Arginine is a complicated thing for a binder to face. Its tip carries a positive charge that is costly to bury without a partner, while its long, flexible stem can behave like a greasy surface. This site on the CRISPR-associated protein Cse2 from Sphingomonas is crowded with arginines, with nonpolar side chains scattered among them.

The target sequence: MASKPLDRDAAAGTAPKDVMTSIAGQIAYLPAGHRAELRRIYLTGRHAADGIVIGLLHRAGVTMPGDAAAFHPWRLLVHAAALLSGTAGAHPHSRSKRLGTALHAIGLSENRLLRLTATRGDALDAQVIRAVRMLAQAGERTINLWTLFDLVGNDEAAAEEARLRIAQDYYAASARSDEGDERDQ

The starting design, an 88-residue minibinder: SNVDYKKYFTEDERKKLEEALKRNPKNQKQLLKIAQLMGEFMVLKEEGKDEKAEEVLQETAFEIDTAAELIPPQDVKSLREALGRLAD

Here is the predicted structure of the unmutated complex.
């Protein structure tokens, strides 16, 4: 039996905020040391940052993950958001900033795109982290974090939809660049 | 770019880097760049330039991730462990 989908879309008509907007805003306003700990999650192996992640989820109203598998997409998402937010504390989330479009804009190669969208299982984390670091290094501080969450999440249908969306947006941006017209911006 | 990065490594880390360089002759420039970045991180940290040190730390992590596509997993693990220790 598939788990119940996270209720992100109902918030538009009934609640004042999107869960992801809350998490991203909290990350942007964290003390610099706490944001640095989130950026270091996969470097040091220390679990001290997990408490920060849990606090963010709690304050955003996210139902606490019941086990490590449920927690994993949130930890990876929060890590990615902290990488995008950087030392300056930029707000890392907007539903309007399509991930695939951003990846094309920063010059991600087609081979890297295909690897990102084809990778599944444990190897996906590394591909996601690398892509997010590329975005951050290029100055892309804001993306639709829901697409990233779906990609690494436990809802297989949502993950496959995210892969298609990333690829479609990348190639649509590629087609616009080949035409020489500036239609985005 | 002439940072003496070896002074920041333990003897074990220096030996593992030498082994990684011998094992990966086509990627030596990349491995030495990673070691230089680790040294630059430590210099900035010692100088109290925490924001710049953090930027170099994340650049180093990125370069290790890039190298992971080209070198054996044991060498990637050694580099990640060294970076993690220095970041502590």

All structures and effects on binding described here were predicted by computer, and none was measured. Each round edited the best design so far and was compared with it.

## Round 1: F62Q

The edit F62Q lowered predicted affinity. On the binder's third helix, F62 had rested against the target's R130, R133, M134 and Q137, whereas glutamine reached only R133. A flat ring probably covered the methionine and the arginine stems better than a flexible amide could, and F62 stayed.

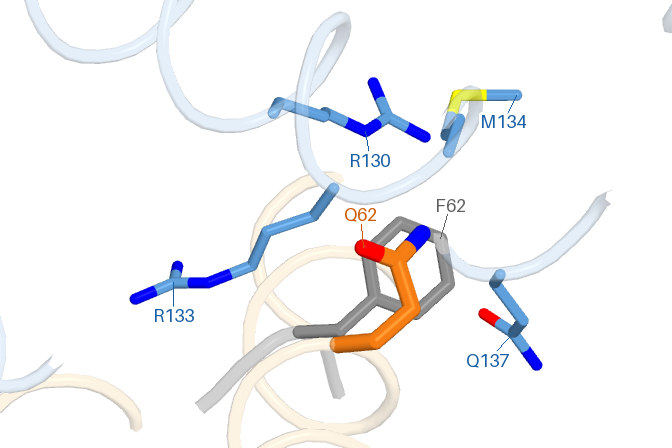
F62Q beside target R130, R133, M134 and Q137, with the old side chain in gray, the new one in orange and target residues in blue. In every panel, a dashed line is a polar contact in that particular model; only those that persist from model to model count as bonds in the text.

## Round 2: D65W

With D65W, the modelled interaction became much weaker. D65, also on helix 3, had formed a salt bridge with target R133, and the variant could not be placed reliably on the target. Losing the charge, adding a bulky ring or both could have been responsible. The edit was dropped.

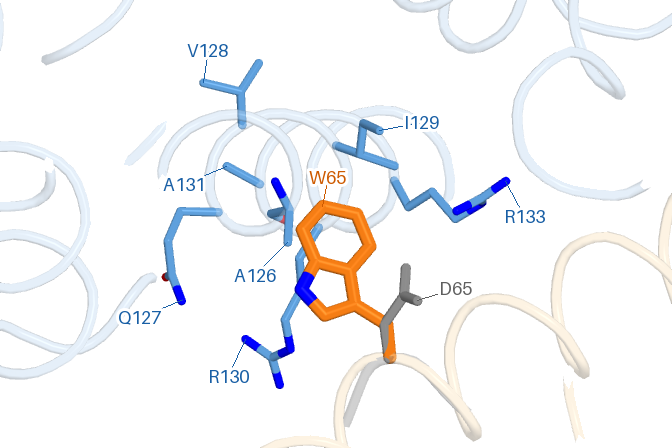
D65W laid onto the earlier design's pose, near target I129, R130 and R133.

## Round 3: E54K

E54K was expected to hurt badly and was set aside. From helix 3, E54 had lain along target R39 and made salt bridges with R39 and R40. The lysine variant had no dependable binding arrangement, plausibly because it exchanged attraction to those arginines for repulsion.

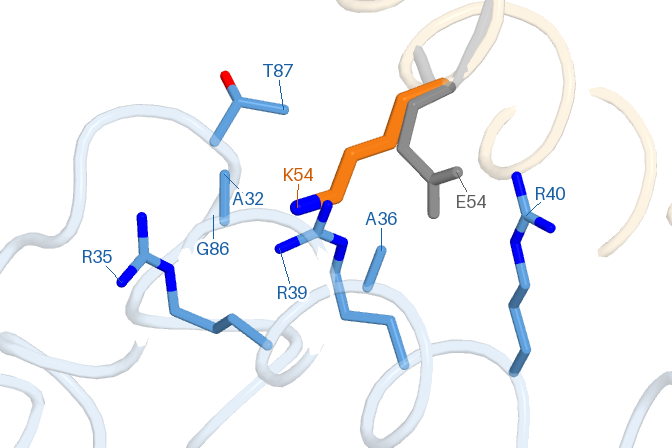
E54K superimposed on the earlier pose, with target R35, A36, R39, R40 and T87.

## Round 4: E51H and E54N

Together, E51H and E54N gave far lower predicted affinity. Binder E51, a turn before E54, had touched and hydrogen-bonded to target T87. With both acids replaced, the binder's position became uncertain. Neutral asparagine cannot reproduce the salt bridges of E54, though the paired change left each edit's share unknown. Neither was kept.

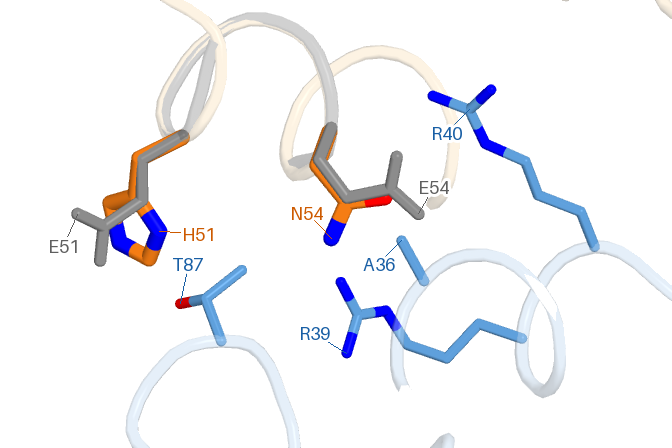
E51H and E54N laid onto the earlier pose, near target A36, R39, R40 and T87.

## Round 5: A61R

A61R weakened the modelled interaction sharply. The small helix 3 alanine had sat against target L43, and no convincing complex emerged with arginine in its place. A long, positive side chain may have been both cramped and repelled there, and the alanine remained.

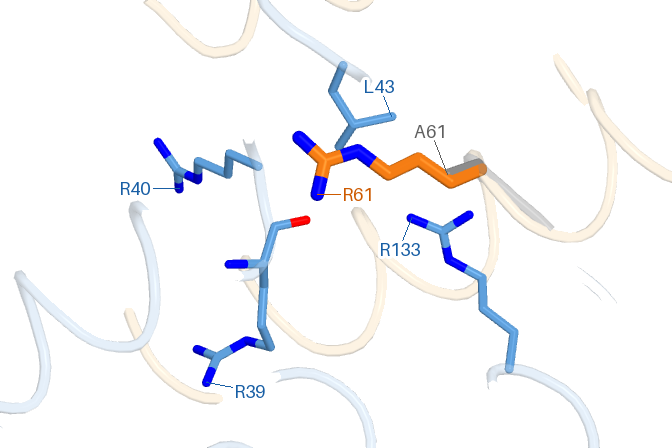
A61R overlaid on the earlier pose, among target R39, R40, L43 and R133.

## Round 6: E54L

Predicted affinity fell steeply with E54L, which was discarded. Leucine could in principle lie along an arginine stem, but it cannot replace glutamate's salt bridges to target R39 and R40. The variant found no reliable placement, suggesting that greasy contact alone was insufficient here.

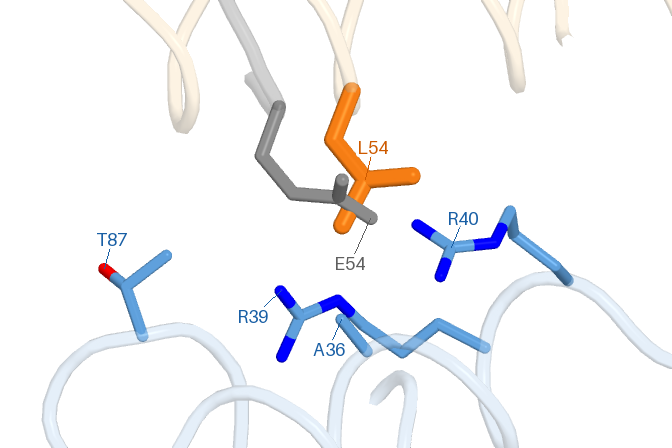
E54L with target A36, R39, R40 and T87.

## Round 7: E69D

E69D raised predicted affinity and became the best design so far. The shorter acid on helix 3 kept the salt bridges to target R112, R115 and R130. Elsewhere, binder D65 gained a backbone hydrogen bond with target R130, while binder Q58 lost its hydrogen bond to target R133. Aspartate may have let the helix settle a little differently, or offered the same charge with less flexibility to give up on binding.

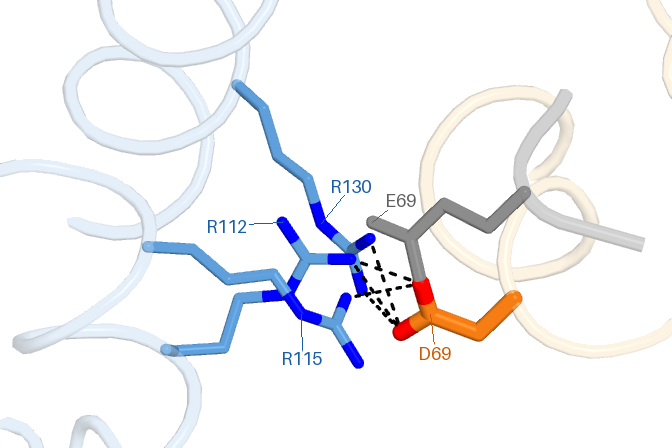
E69D with target R112, R115 and R130.

## Round 8: D69I and G84I

The combination of D69I and G84I was expected to hurt greatly. I69 made no lasting contact in place of the aspartate's salt bridges, and binder D65 stopped leaning on target R130. On helix 4, I84 settled against target T44, which glycine had only grazed. That added contact apparently could not offset the losses, and both edits were dropped.

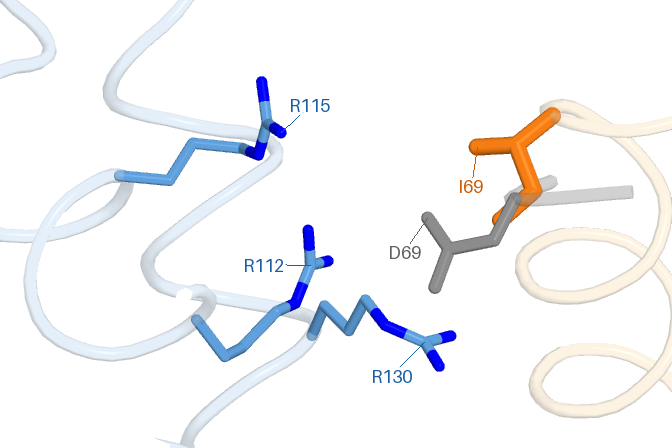
D69I with target R112, R115 and R130.

## Round 9: D69S and D88P

Pairing D69S with D88P made the modelled interaction far weaker. Serine lost the salt bridges at position 69, and binder D65 again came away from target R130. At the binder's tail, proline only skimmed the target, as D88 had, but neighbouring A87 lost its backbone hydrogen bond to target R40. The missing acid at 69 was a likely cause, shared with the previous round, although proline may have contributed. Neither edit went forward.

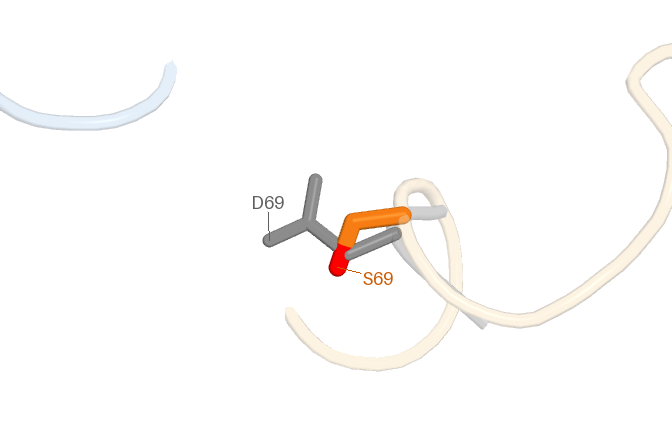
D69S, with the old binder laid onto the new pose and no target residue close enough to draw.

## Round 10: E51Q

After E51Q, predicted affinity was lower, so E51 stayed. In the best design so far, this glutamate only brushed target T87, and glutamine had no consistent partner. Such faint contact explained little, though a longer-range attraction to the positive surface may have been lost.

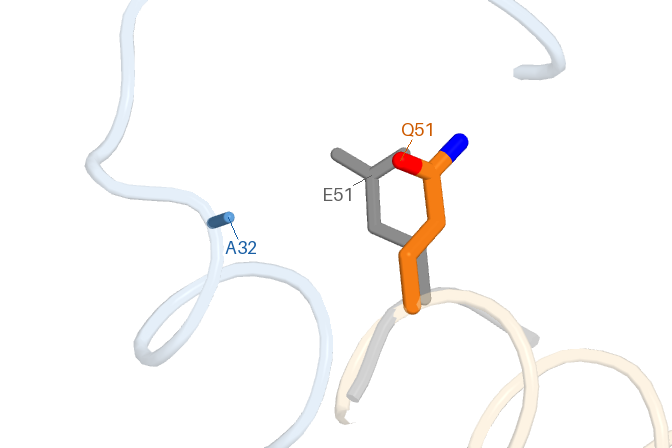
E51Q near target A32.

## Round 11: F62W

F62W produced a large drop in predicted affinity and was rejected. Tryptophan touched target R133, M134 and Q137, just as phenylalanine had, so the contacts did not explain the result. Perhaps the larger ring fitted that patch only with strain.

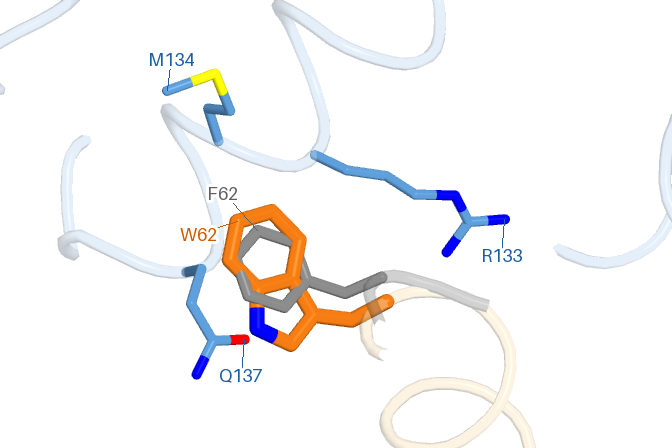
F62W against target R133, M134 and Q137.

## Round 12: Q58I

The modelled interaction was much weaker with Q58I. Glutamine, in the middle of the contacting stretch of helix 3, had lain against target R39, while isoleucine met target L83 instead. A branched, nonpolar side chain was probably a poorer neighbour for the arginine than a flexible, polar one. Q58 was retained.

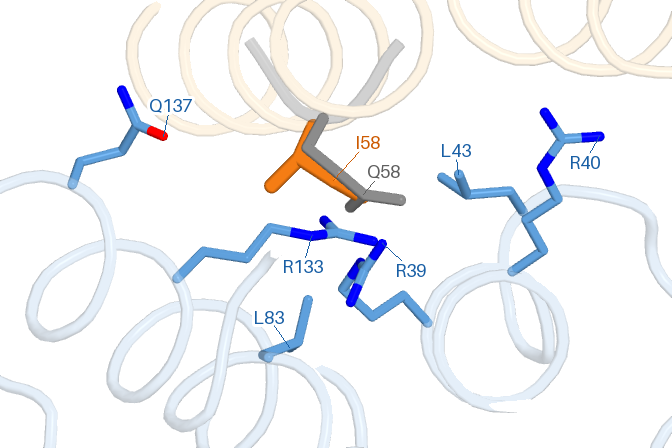
Q58I among target R39, R40, L43, L83, R133 and Q137.

## Round 13: E54D

E54D was expected to help, and it joined E69D in the best design so far. Aspartate preserved the salt bridges to target R39 and R40 but gave up glutamate's close packing with A36, R39 and T87. Binder E55 now met target T87. Charge pairing therefore seemed to matter more at position 54 than the surface covered.

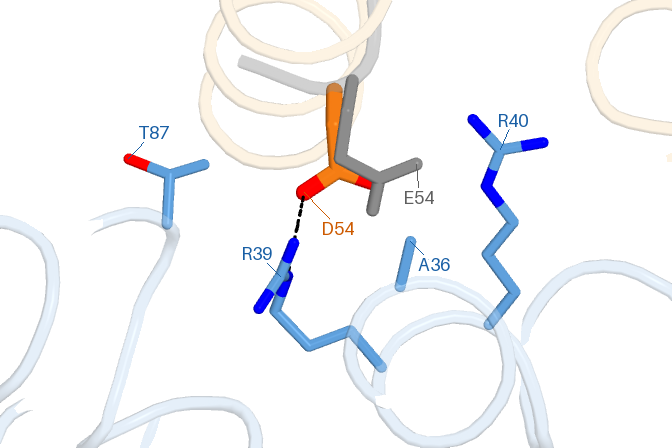
E54D with target A36, R39, R40 and T87.

## Round 14: E59K and T66Q

E59K and T66Q together strengthened the modelled interaction, and both were carried forward. These helix 3 positions lay at the rim of the interface. Residue 59 grazed target Q137 before and after, while Q66 kept a light touch on target R130 and added one on M134. Those marginal contacts offered no clear explanation, and neither edit could be credited alone.

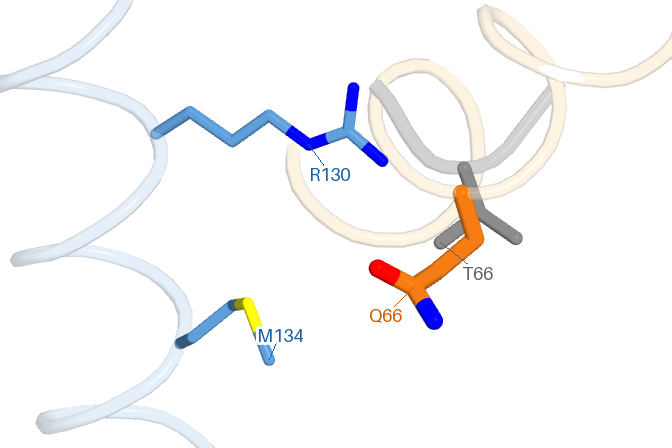
T66Q beside target R130 and M134.

## Round 15: F62Q and D65Y

Predicted affinity was far lower with F62Q plus D65Y. F62 had covered target R133, M134 and Q137. D65 had made a salt bridge to target R133, along with packing and a backbone hydrogen bond at R130. The variant had no trustworthy bound structure, possibly because it disturbed nonpolar contact and charge pairing on adjacent helical turns. It was set aside.

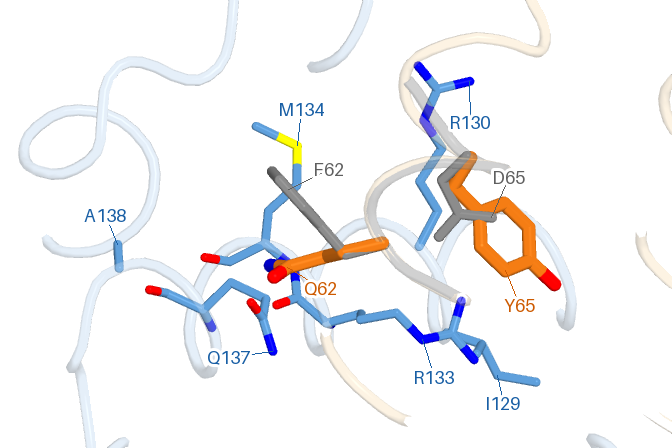
F62Q and D65Y laid onto the earlier pose, near target R130, R133, M134 and Q137.

## Round 16: A61S

A61S was expected to hurt and was not kept. By now A61 rested on target R133, and serine did the same, while the binder's own L83 gained contact with target L43. No lost contact accounted for the decline, but tucking a hydroxyl into the interface without a hydrogen-bond partner may have carried a cost.

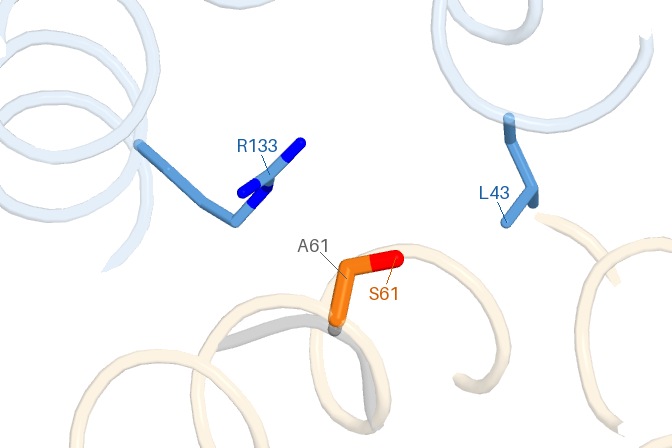
A61S with target L43 and R133.

## Round 17: D54T

D54T left the modelled interaction much weaker, and D54 stayed. Threonine touched target R39 but lost the salt bridges to R39 and R40. Binder E55 also lost its hydrogen bond and packing with target T87, and binder Q58 shifted from target R39 to target L83. A new salt bridge between binder E51 and target R35 apparently fell short of compensating, again pointing to a need for an acid at 54.

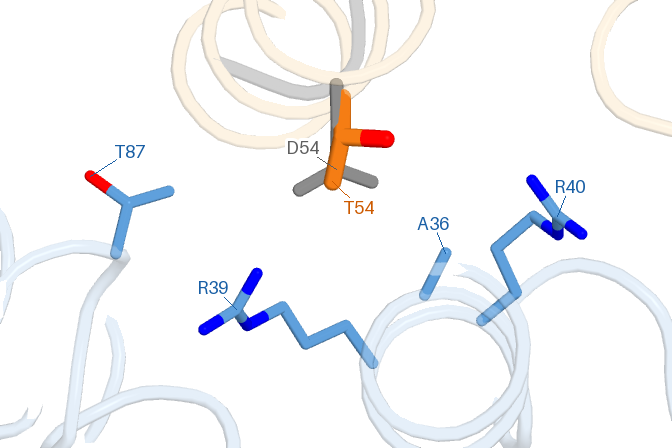
D54T with target A36, R39, R40 and T87.

## Round 18: F62S and A87S

Combining F62S with A87S lowered predicted affinity greatly. S62 still reached target R133 and Q137 but no longer M134. On helix 4, S87 lost alanine's backbone hydrogen bond to target R40 and only brushed R40, L43 and T44. Either loss could have mattered, and both edits were dropped.

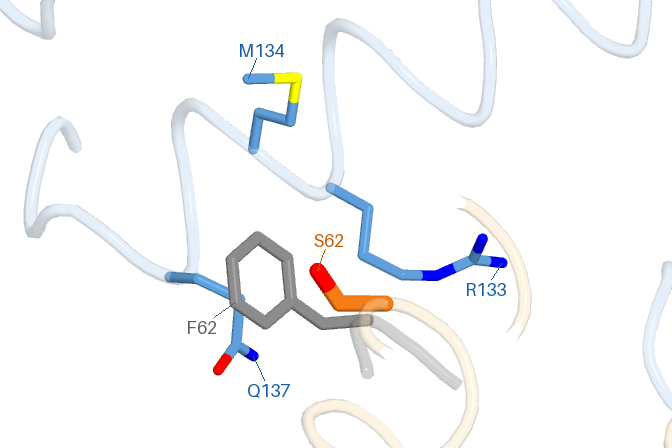
F62S with target R133, M134 and Q137.

## The resulting design

The best design overall came from round 14 and carried E54D, E59K, T66Q and E69D. Its predicted affinity was far higher than that of the start, and its interface was modelled with confidence.

Its sequence: SNVDYKKYFTEDERKKLEEALKRNPKNQKQLLKIAQLMGEFMVLKEEGKDEKADEVLQKTAFEIDQAADLIPPQDVKSLREALGRLAD

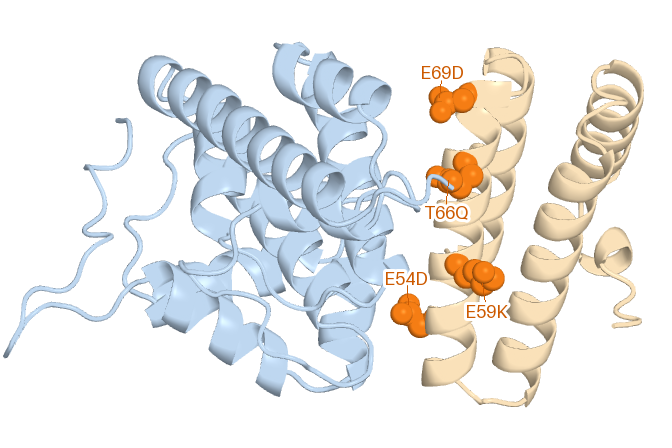
The whole final complex, with the target in pale blue, the binder in pale orange and side chains that differ from the start as orange spheres.

## What this target wants

The predictions favored a helix presenting acids to the target's arginines. In the final model, binder D54 paired with target R39 and R40, binder D65 with target R133, and binder D69 with target R112 and R130. Aspartate was preferred over glutamate at both 54 and 69.

Between those charges, the models favored a flexible, polar glutamine at binder position 58, a small alanine at 61 and phenylalanine at 62, whose ring lay over target M134. Binder L57 rested on target R40 and L43, while binder E55, A87 and D88 added polar links to target T87, R40 and R46, respectively. At the binder's rim, K59 and Q66 were favored as a pair.

The predictions argued against isoleucine at 58, serine or arginine at 61, and either a polar side chain or a larger ring at 62. Above all, they argued against removing the acid at 54, 65 or 69, since every variant that did so had much lower predicted affinity.